# Side-chain changes in a minibinder against a Leucobacter NAD(P)-binding protein

The target was an NAD(P)-binding domain-containing protein from Leucobacter, possibly a single domain of it. The site covered neighboring helices and an adjacent stretch of strand and loop.

Target sequence: MAIIGGHGQIALRTTALLTRAGHRVLGVIRNPDHASAVERAGGEAVLVDIEHAKAEELAAAIGGADTLLFAAGAGPGSGPARKESVDHQGALTTMAAAAQLGARLVQISYIGVANTPPESVGPDFLAYQRAKYAADLALEASGLDWTIVRPGTLTNEQGTARVAVGVLERGPVSRDNVAQVLAEVVARADLAGVAFDLLDGDTPVRDAVAMLAV

Starting binder, 64 residues: QRRVVRGPGSKKERQRALRKAEEIFEEMERDAKENGASDDMLRFLSSALAAVRSLSAQVDAESS

Modelled complex:
Amino acid sequence: MAIIGGHGQIALRTTALLTRAGHRVLGVIRNPDHASAVERAGGEAVLVDIEHAKAEELAAAIGGADTLLFAAGAGPGSGPARKESVDHQGALTTMAAAAQLGARLVQISYIGVANTPPESVGPDFLAYQRAKYAADLALEASGLDWTIVRPGTLTNEQGTARVAVGVLERGPVSRDNVAQVLAEVVARADLAGVAFDLLDGDTPVRDAVAMLAV
Amino acid sequence: QRRVVRGPGSKKERQRALRKAEEIFEEMERDAKENGASDDMLRFLSSALAAVRSLSAQVDAESS
């Protein structure tokens, strides 16, 4: 499988979980200096500039992957930077590459992406939210085998392996717990066309994800 | 039954979602041009509109 944004904090955690479970993971990165971190997590680094690459180039670089995870996104905190446009372009390129490969696409979004935020959040966050929501709508309509995961506010607390999933109010979720849910989602074939919110909670990850398929 | 969000199942629902995505990107493009957004943002919006319009054409051509 391939993880786009393979050096991100969630991506590295997810890579470690998947490779320990016996999966071959391609970590797609833009900066070659990040290759050692991907390799330490047990993945294989693949260098692609997702901002400027065509879908055909991405598909060729990750050819043979049956599942793509789009994990490129805002870094820690909420400060918008020029990498927002890179992340949004990467989502569109990834969706087109998944279509070319006939691959499943798992996409990370966030809780409340469909809601109009207050103007007080500022124009950069408003642009980020609008782009993210429009990308989710496009994926939902794409005809791909897609799953969308919408985490709450990301924390670096130690993971509990216990979560809440579904349609939820805002709250926190550890990056460890997000990675555990993503590893479980990737392992299942019965989550096509499902979007869900994800928070820390009280249900073991495997049981929580299994409930999504029902 | 409200535990998850299911994506649009019908052609009509998919077309509606794509029209909304296109409207969002068009509004963003207008705002970006008016406010002097970066070349990277303008390039992204141009690419995004092309992608959504191409997908809309594919969905329109489907036989239900």

The binder laid its N-terminal loop along the target's backbone and set two helices against the helical surface. All structures and binding outcomes here were computed, not measured. Each candidate was built from, and compared with, the best design so far, called the reference. Changes always refer to binder residues.

## 1. Val5Thr/Arg14Lys/Leu18Lys/Phe44Leu

Val5 shared a backbone hydrogen bond with target Ala195, Arg14 and Leu18 met target Ala141, and Phe44 lay against target His88, Gln89, Leu92 and Ala131. The predicted effect was strongly unfavorable for binding.

Thr5 and Lys14 lost their predecessors' hydrogen bonds, Lys18 only grazed the target, and Leu44 moved to target Val86. The damage was probably spread over several positions.

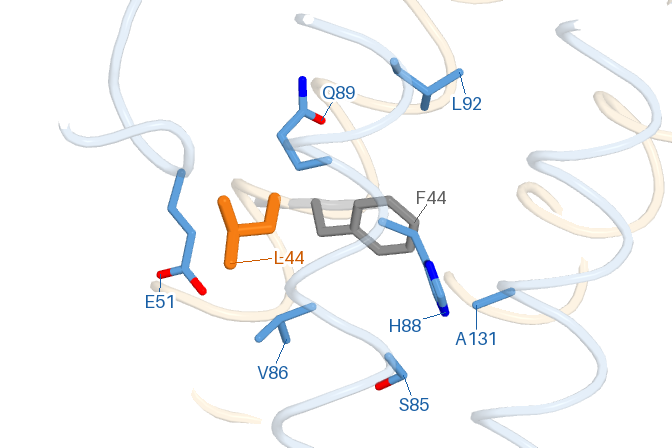
Phe44Leu, with the old side chain gray, the new one orange, and target residues including Val86, His88, Gln89 and Leu92 blue. Only one of the repeated predictions is pictured each time, with dashes for its possible hydrogen bonds; the text goes by what most predictions agree on, which may be fewer bonds.

## 2. Val4Lys/Leu18Ile/Phe25Met

Val4, in the loop, rested on target Val194 and Leu212. In helix 1, Leu18 covered target Ala138 and Ala141, and Phe25 met target Ala134. I'd call this set a heavy loser for predicted binding.

The binder could not be placed reliably, so there were no new contacts to read. Putting charged lysine on a hydrophobic patch was one plausible cause.

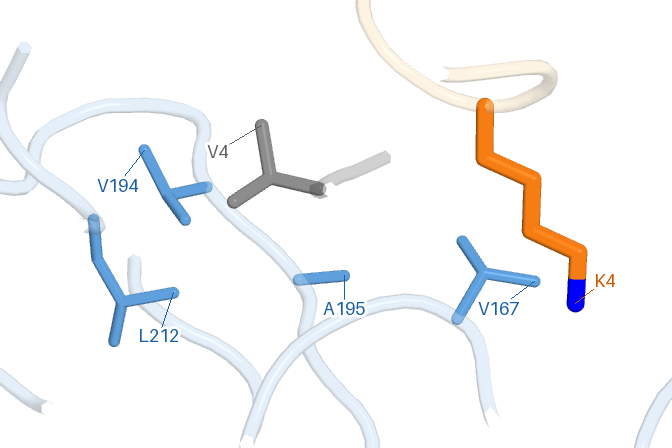
Val4Lys, overlaid on the reference pose, near target Val167, Val194, Ala195 and Leu212.

## 3. Val4Tyr/Arg14Glu/Leu18Met

Val4 touched target Val194 and Leu212, while Arg14 hydrogen-bonded to the backbone of target Ala141, a residue Leu18 also contacted. Carrying these changes, the binder formed a modelled interaction far weaker than the reference's.

No dependable arrangement emerged. Glutamate cannot replace arginine as a hydrogen-bond donor, and tyrosine may have been too bulky.

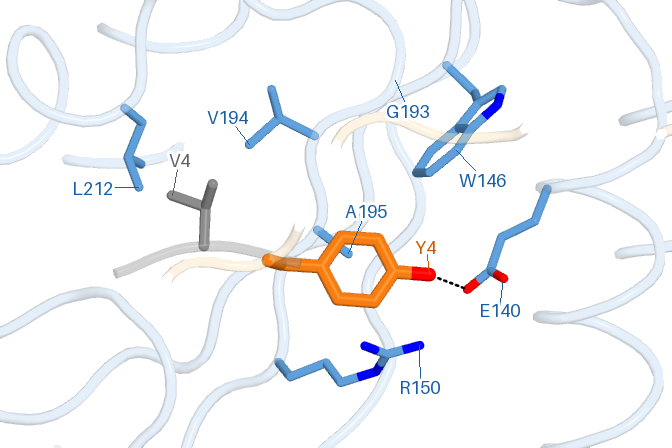
Val4Tyr with target residues including Trp146, Arg150, Val194 and Leu212.

## 4. Arg3His/Arg6Tyr/Ala21Tyr

Arg3 paired backbones with target Val167, Arg6 hydrogen-bonded to the target backbone at Leu212 and Val214, and Ala21 sat against target Ala134 and Leu137. Predicted binding went down sharply.

The binder's position became uncertain. I'd suspect that tyrosine did not fit where Ala21 approached the target helix, though that change was not tested alone.

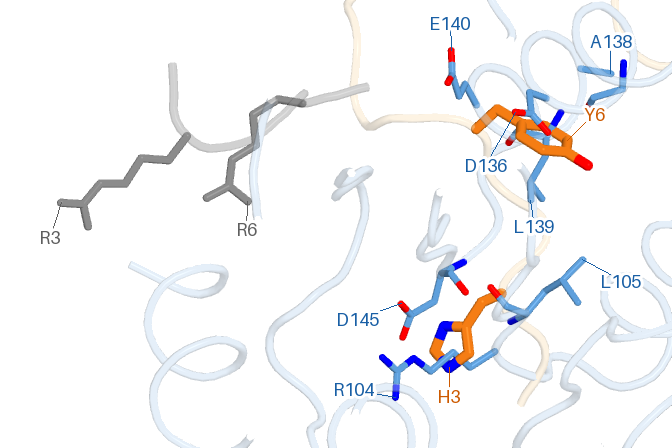
Arg6Tyr and Arg3His, overlaid on the reference pose, with target residues including Arg104, Asp136, Leu139 and Glu140.

## 5. Arg14Val/Lys20Gly/Phe25Val/Val52Glu

Along helix 1, Arg14 met target Ala141, Lys20 lay on target Tyr133 and Leu137, and Phe25 touched target Ala134. Val52, in helix 2, brushed target Ala138. This variant was expected to lose a great deal of affinity.

It gave no trustworthy complex. The shorter side chains probably removed packing surface, and glycine may also have destabilized helix 1.

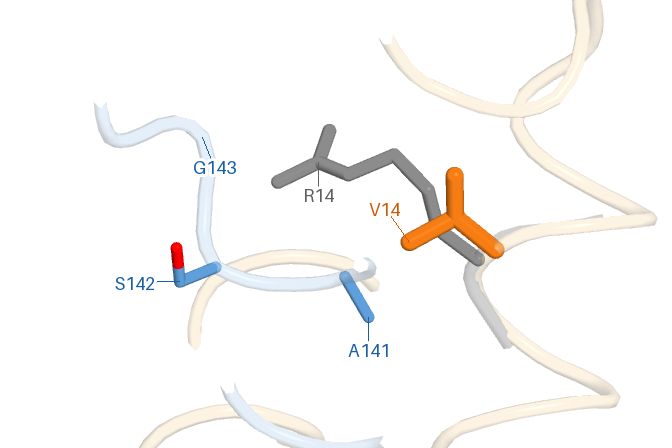
Arg14Val, overlaid on the reference pose, beside target Ala141, Ser142 and Gly143.

## 6. Gln1Ser/Asp31Glu/Met41Tyr

Gln1 had no lasting contact, Asp31 in helix 1 formed a salt bridge with target Arg130, and Met41 in helix 2 skimmed target Ser85. These changes yielded a tighter predicted binder, which became the reference.

Glu31 kept the bridge, and Tyr41 lightly touched target Ser85, Val86 and Ala127. Binder Phe25 and Ala51 gained packing on target Leu92, as did binder Leu55 on target Ala138, while binder Phe44 lost some packing and Ser47 its hydrogen bond. The helices may have settled more favorably, but no single change could take the credit.

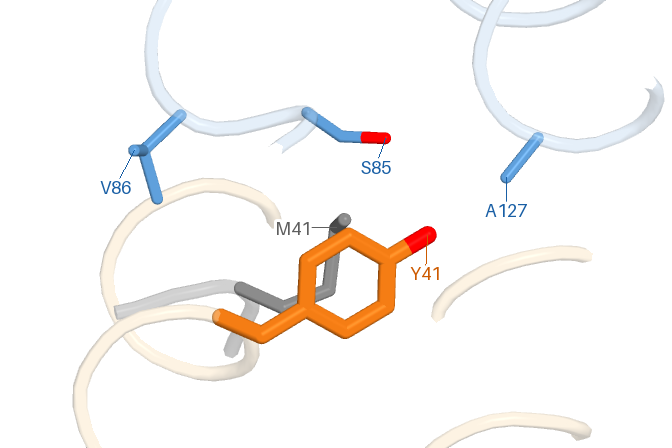
Met41Tyr beside target Ser85, Val86 and Ala127.

## 7. Val4Phe/Ala17Met/Ile24Leu/Glu27Gln

Val4 faced target Leu212, Ala17 grazed target Leu137 and Ala141, Ile24 fitted against target Arg130, Tyr133 and Ala134, and Glu27 paired with that arginine's charge. The computed effect on binding was highly unfavorable.

The docking was unresolved. Glutamine cannot form the salt bridge, and the larger residues at binder positions 4 and 17 may have crowded the interface.

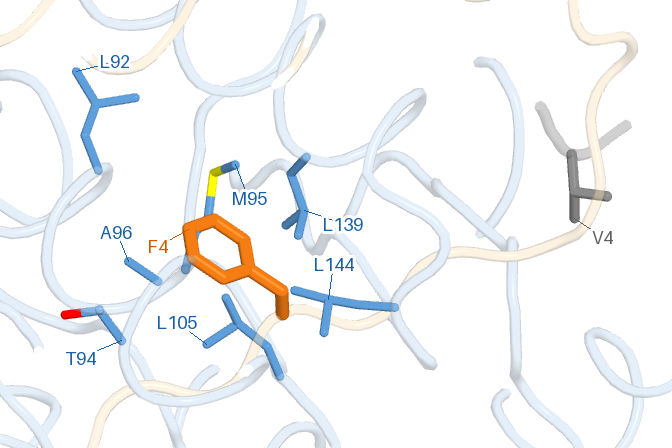
Val4Phe, overlaid on the reference pose, with target residues including Leu92, Met95, Leu105 and Leu139.

## 8. Gly7Gln/Ala51Ile/Leu55Arg

Gly7 made a backbone hydrogen bond with target Gly193. In helix 2, Ala51 touched target Leu92, and Leu55 target Ala138 and Ser142. I'd rate this combination a loser for predicted binding, by a wide margin.

The binder shifted. Gln7 kept the backbone bond, Ile51 moved to target Ser142, and Arg55 lay along target Ala141 to Gly143. Binder Pro8 and Arg14 lost their hold on target Glu140 and Ala141, perhaps because added bulk displaced the helices.

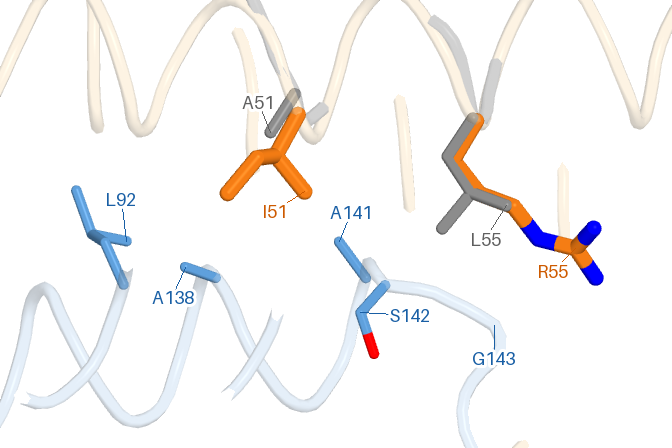
Leu55Arg and Ala51Ile, with the old binder overlaid on the new pose, near target Leu92, Ala138, Ala141 and Ser142.

## 9. Arg2Asn/Arg14Leu/Ile24Val/Glu31Lys

Arg2 brushed target Met211, Arg14 hydrogen-bonded to target Ala141, and Ile24 and Glu31 both engaged target Arg130. With these changes, the modelled interaction was much weaker than the reference's.

No clear binding geometry remained. Likely contributors were lysine facing a positive arginine, a lost hydrogen-bond donor and reduced packing from valine.

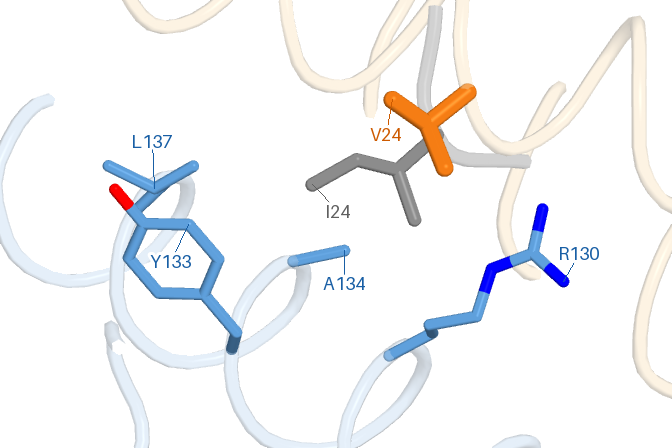
Ile24Val, overlaid on the reference pose, against target Arg130, Tyr133, Ala134 and Leu137.

## 10. Val4Ala/Arg14Met/Phe25Met

Val4 contacted target Val194 and Leu212, Arg14 held target Ala141, and Phe25 spanned target Leu92, Ala131 and Ala134. Predicted binding fell steeply.

The complex was too uncertain to inspect. All the replacements were nonpolar, which suggested that hydrophobicity could not substitute for the original shapes and hydrogen bonding.

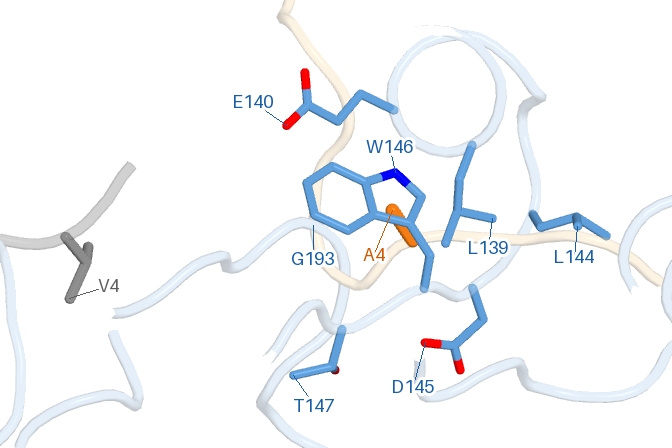
Val4Ala, overlaid on the reference pose, with target residues including Leu139, Glu140, Trp146 and Gly193.

## 11. Gly9Thr/Asn35Glu/Leu42Ile/Leu55Ile

Gly9 in the loop, Asn35 in helix 1 and Leu42 in helix 2 had no persistent target contacts. Leu55 rested on target Ala138 and Ser142. The variant was predicted to gain affinity and became the reference.

Ile55 retained packing only on target Ser142, and the other new residues stayed off the interface. The contacts did not explain the gain, though an effect on the binder's own conformation was possible.

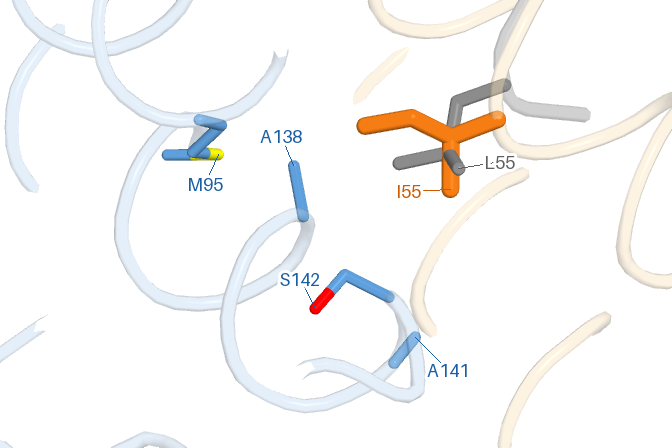
Leu55Ile near target Met95, Ala138, Ala141 and Ser142.

## 12. Ser38Glu/Ala51Val/Val59Ile

Ser38, between the helices, made no regular contact. Ala51 sat on target Leu92, and Val59 skimmed target Ala141. Applied to the reference, these changes yielded a looser predicted binder.

Val51 still met target Leu92, and binder Phe44 picked up target Ser85. However, binder Phe25 lost target Leu92, and binder Ile55 lost target Ser142. The branched valine may have propped the surfaces apart.

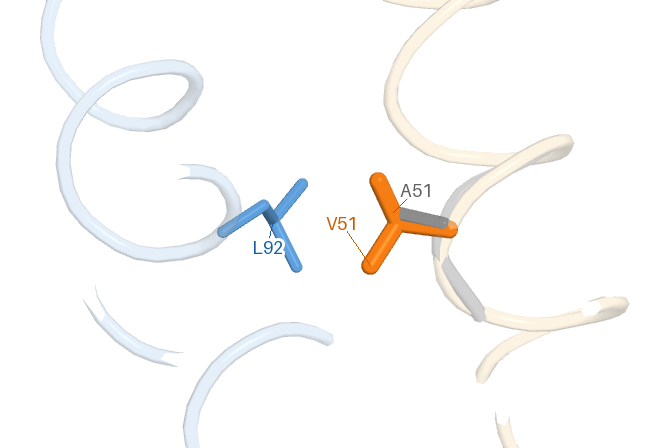
Ala51Val against target Leu92.

## 13. Ser10Thr/Leu45Pro/Ile55Leu

Neither Ser10 nor Leu45 consistently touched the target, while Ile55 met target Ser142. The predicted effect was severely unfavorable for binding.

Leu55 regained target Ala138, and binder Phe44 added target Ser85, so the contacts offered little explanation. Leucine had already served at position 55 in earlier references. Proline was the likelier problem, since it disrupts helical hydrogen bonding and sat within helix 2.

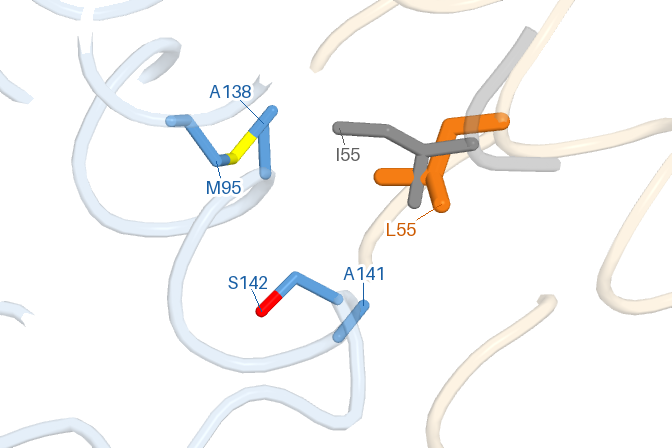
Ile55Leu near target Met95, Ala138, Ala141 and Ser142.

## 14. Leu18Phe/Glu31Lys/Ser38Thr/Ala48Ser

Leu18 covered target Ala138 and Ala141, Glu31 bridged to target Arg130, Ser38 had no stable partner, and Ala48 touched target Leu92. I'd call this one a loser for predicted binding.

Phe18 kept leucine's contacts, but Ser48 made only glancing contact. Neither Lys31 nor binder Glu27 bridged to target Arg130, so charge reversal probably accounted for part of the loss.

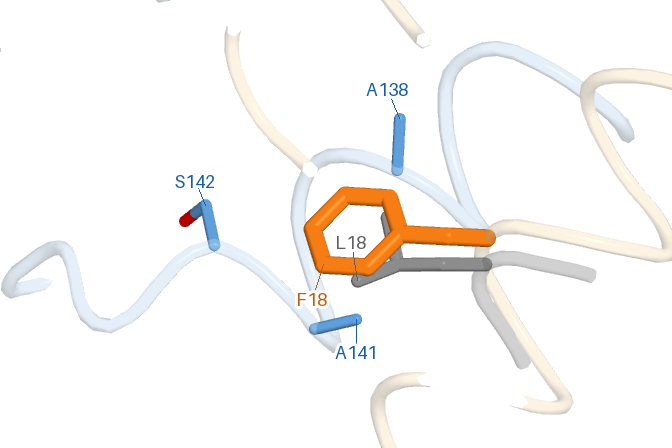
Leu18Phe beside target Ala138, Ala141 and Ser142.

## 15. Val4Ser/Ala21Gly/Glu31Leu/Tyr41Phe

In this reference, Val4 lay on target Leu212, Ala21 on target Ala134 and Leu137, and Tyr41 on target Arg82, while Glu31 paired with target Arg130. The altered binder formed a far weaker computed interaction than the reference.

Ser4 and Gly21 kept only faint contacts, Leu31 and Phe41 had no consistent ones, and binder Glu27 lost its salt bridge too. Losses of packing and charge pairing probably added up.

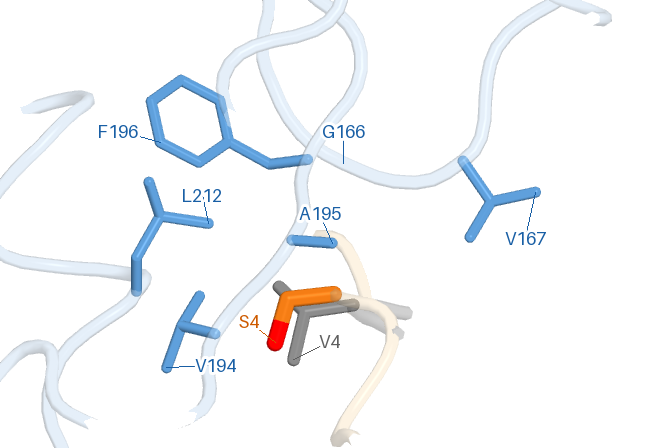
Val4Ser with target residues including Val167, Val194, Ala195 and Leu212.

## 16. Arg14Leu/Ala21Tyr/Phe25Ser/Ala48Val

Arg14 held target Ala141, Ala21 and Phe25 shared target Ala134, and Phe25 and Ala48 both reached target Leu92. Modelled binding dropped a long way.

The binder found no convincing placement. As in candidate 4, tyrosine may have overfilled position 21, while serine presumably left a gap where the phenyl ring had been.

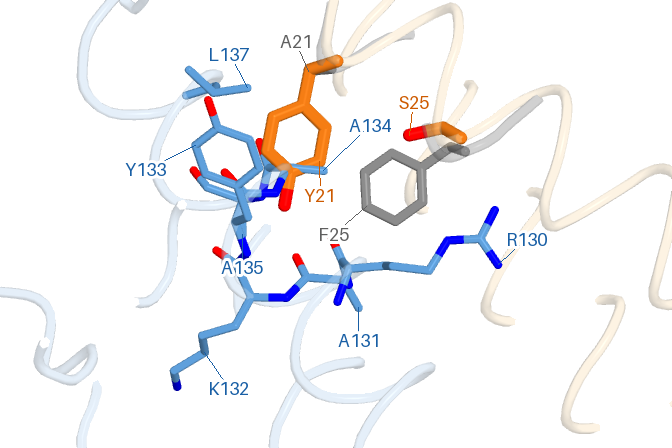
Ala21Tyr and Phe25Ser, overlaid on the reference pose, with target residues including Ala131, Tyr133, Ala134 and Leu137.

## 17. Arg2His/Arg3Gln/Arg14Leu

Arg2 grazed target Met211. Arg3 and Arg14 packed against, and hydrogen-bonded to, target Val167 and Ala141 respectively. This variant was expected to lose affinity.

His2 settled against target Met211, and Gln3 kept only the backbone bond. Leu14 touched target Ala141 without a hydrogen bond, and binder Leu18 lost target Ala138. Those losses plausibly outweighed the gain. Because the complex persisted, Arg14Leu alone probably did not explain the larger setbacks in candidates 9 and 16.

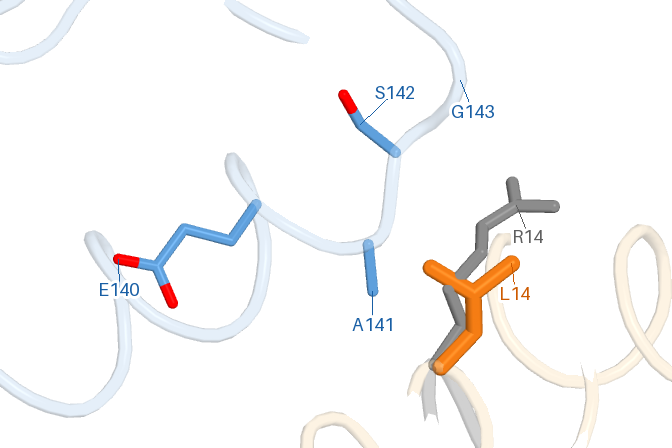
Arg14Leu beside target Glu140, Ala141, Ser142 and Gly143.

## 18. Val5Leu/Leu18Trp/Phe44Asn

Val5 paired with target Ala195, Leu18 covered target Ala138 and Ala141, and Phe44 leaned on target His88 and Gln89. These changes yielded a much looser predicted binder.

Leu5 kept the backbone bond and added target Val167, but Trp18 hardly reached target Ala141. Asn44 turned to hydrogen-bond with target Glu51 and Ser85, and other helix contacts rearranged. The new contacts apparently did not compensate for the lost packing.

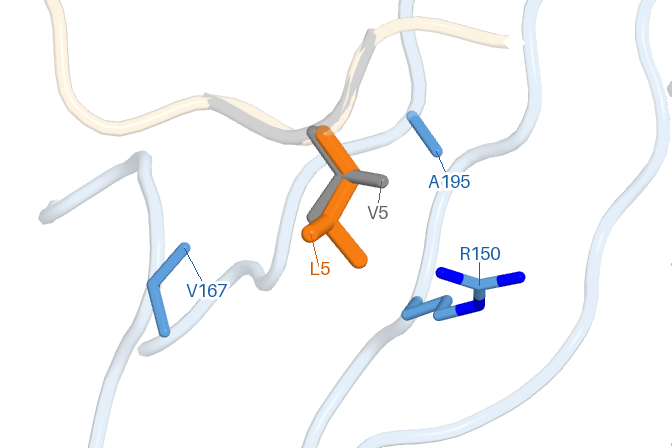
Val5Leu near target Arg150, Val167 and Ala195.

## What this target wants from a binder

The best predicted design was candidate 11, which carried Gln1Ser/Gly9Thr/Asp31Glu/Asn35Glu/Met41Tyr/Leu42Ile/Leu55Ile relative to the start and had a confidently modelled interface.

Final sequence: SRRVVRGPTSKKERQRALRKAEEIFEEMEREAKEEGASDDYIRFLSSALAAVRSISAQVDAESS

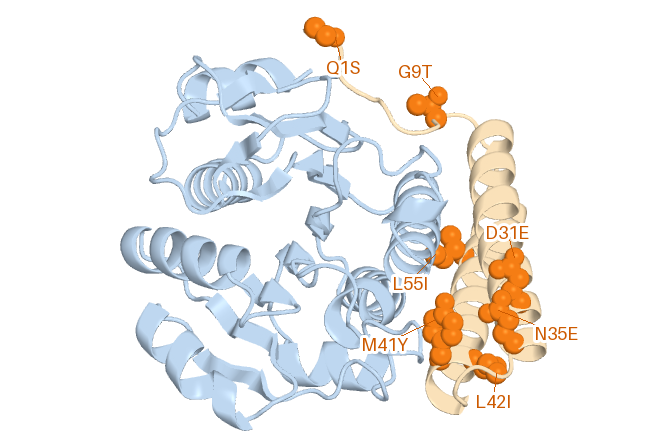
The final complex, with the target pale blue, the binder pale orange and side chains that differ from the start as orange spheres.

Changes always came in groups, so preferences at single positions remain inferences. In the binder's loop, the predictions favored backbone pairing from positions 3, 5 and 7 to target Val167, Ala195 and Gly193, with a compact hydrophobic valine at position 4.

On binder helix 1, they favored Arg14 donating a hydrogen bond to target Ala141, and close packing from Leu18, Lys20, small Ala21, Ile24, aromatic Phe25 and Met28 along the alanine-rich target helix. Acidic residues at 27 and 31 suited target Arg130. On helix 2, they favored Phe44 against target His88 and Gln89, alanines at 48 and 51 beside target Leu92, and an aliphatic residue at 55.

The predictions argued against bulk at binder positions 21 and 51, replacing Val4 or Arg14, removing the rings at 25 and 44, losing the acids facing target Arg130, and putting proline or glycine inside the helices.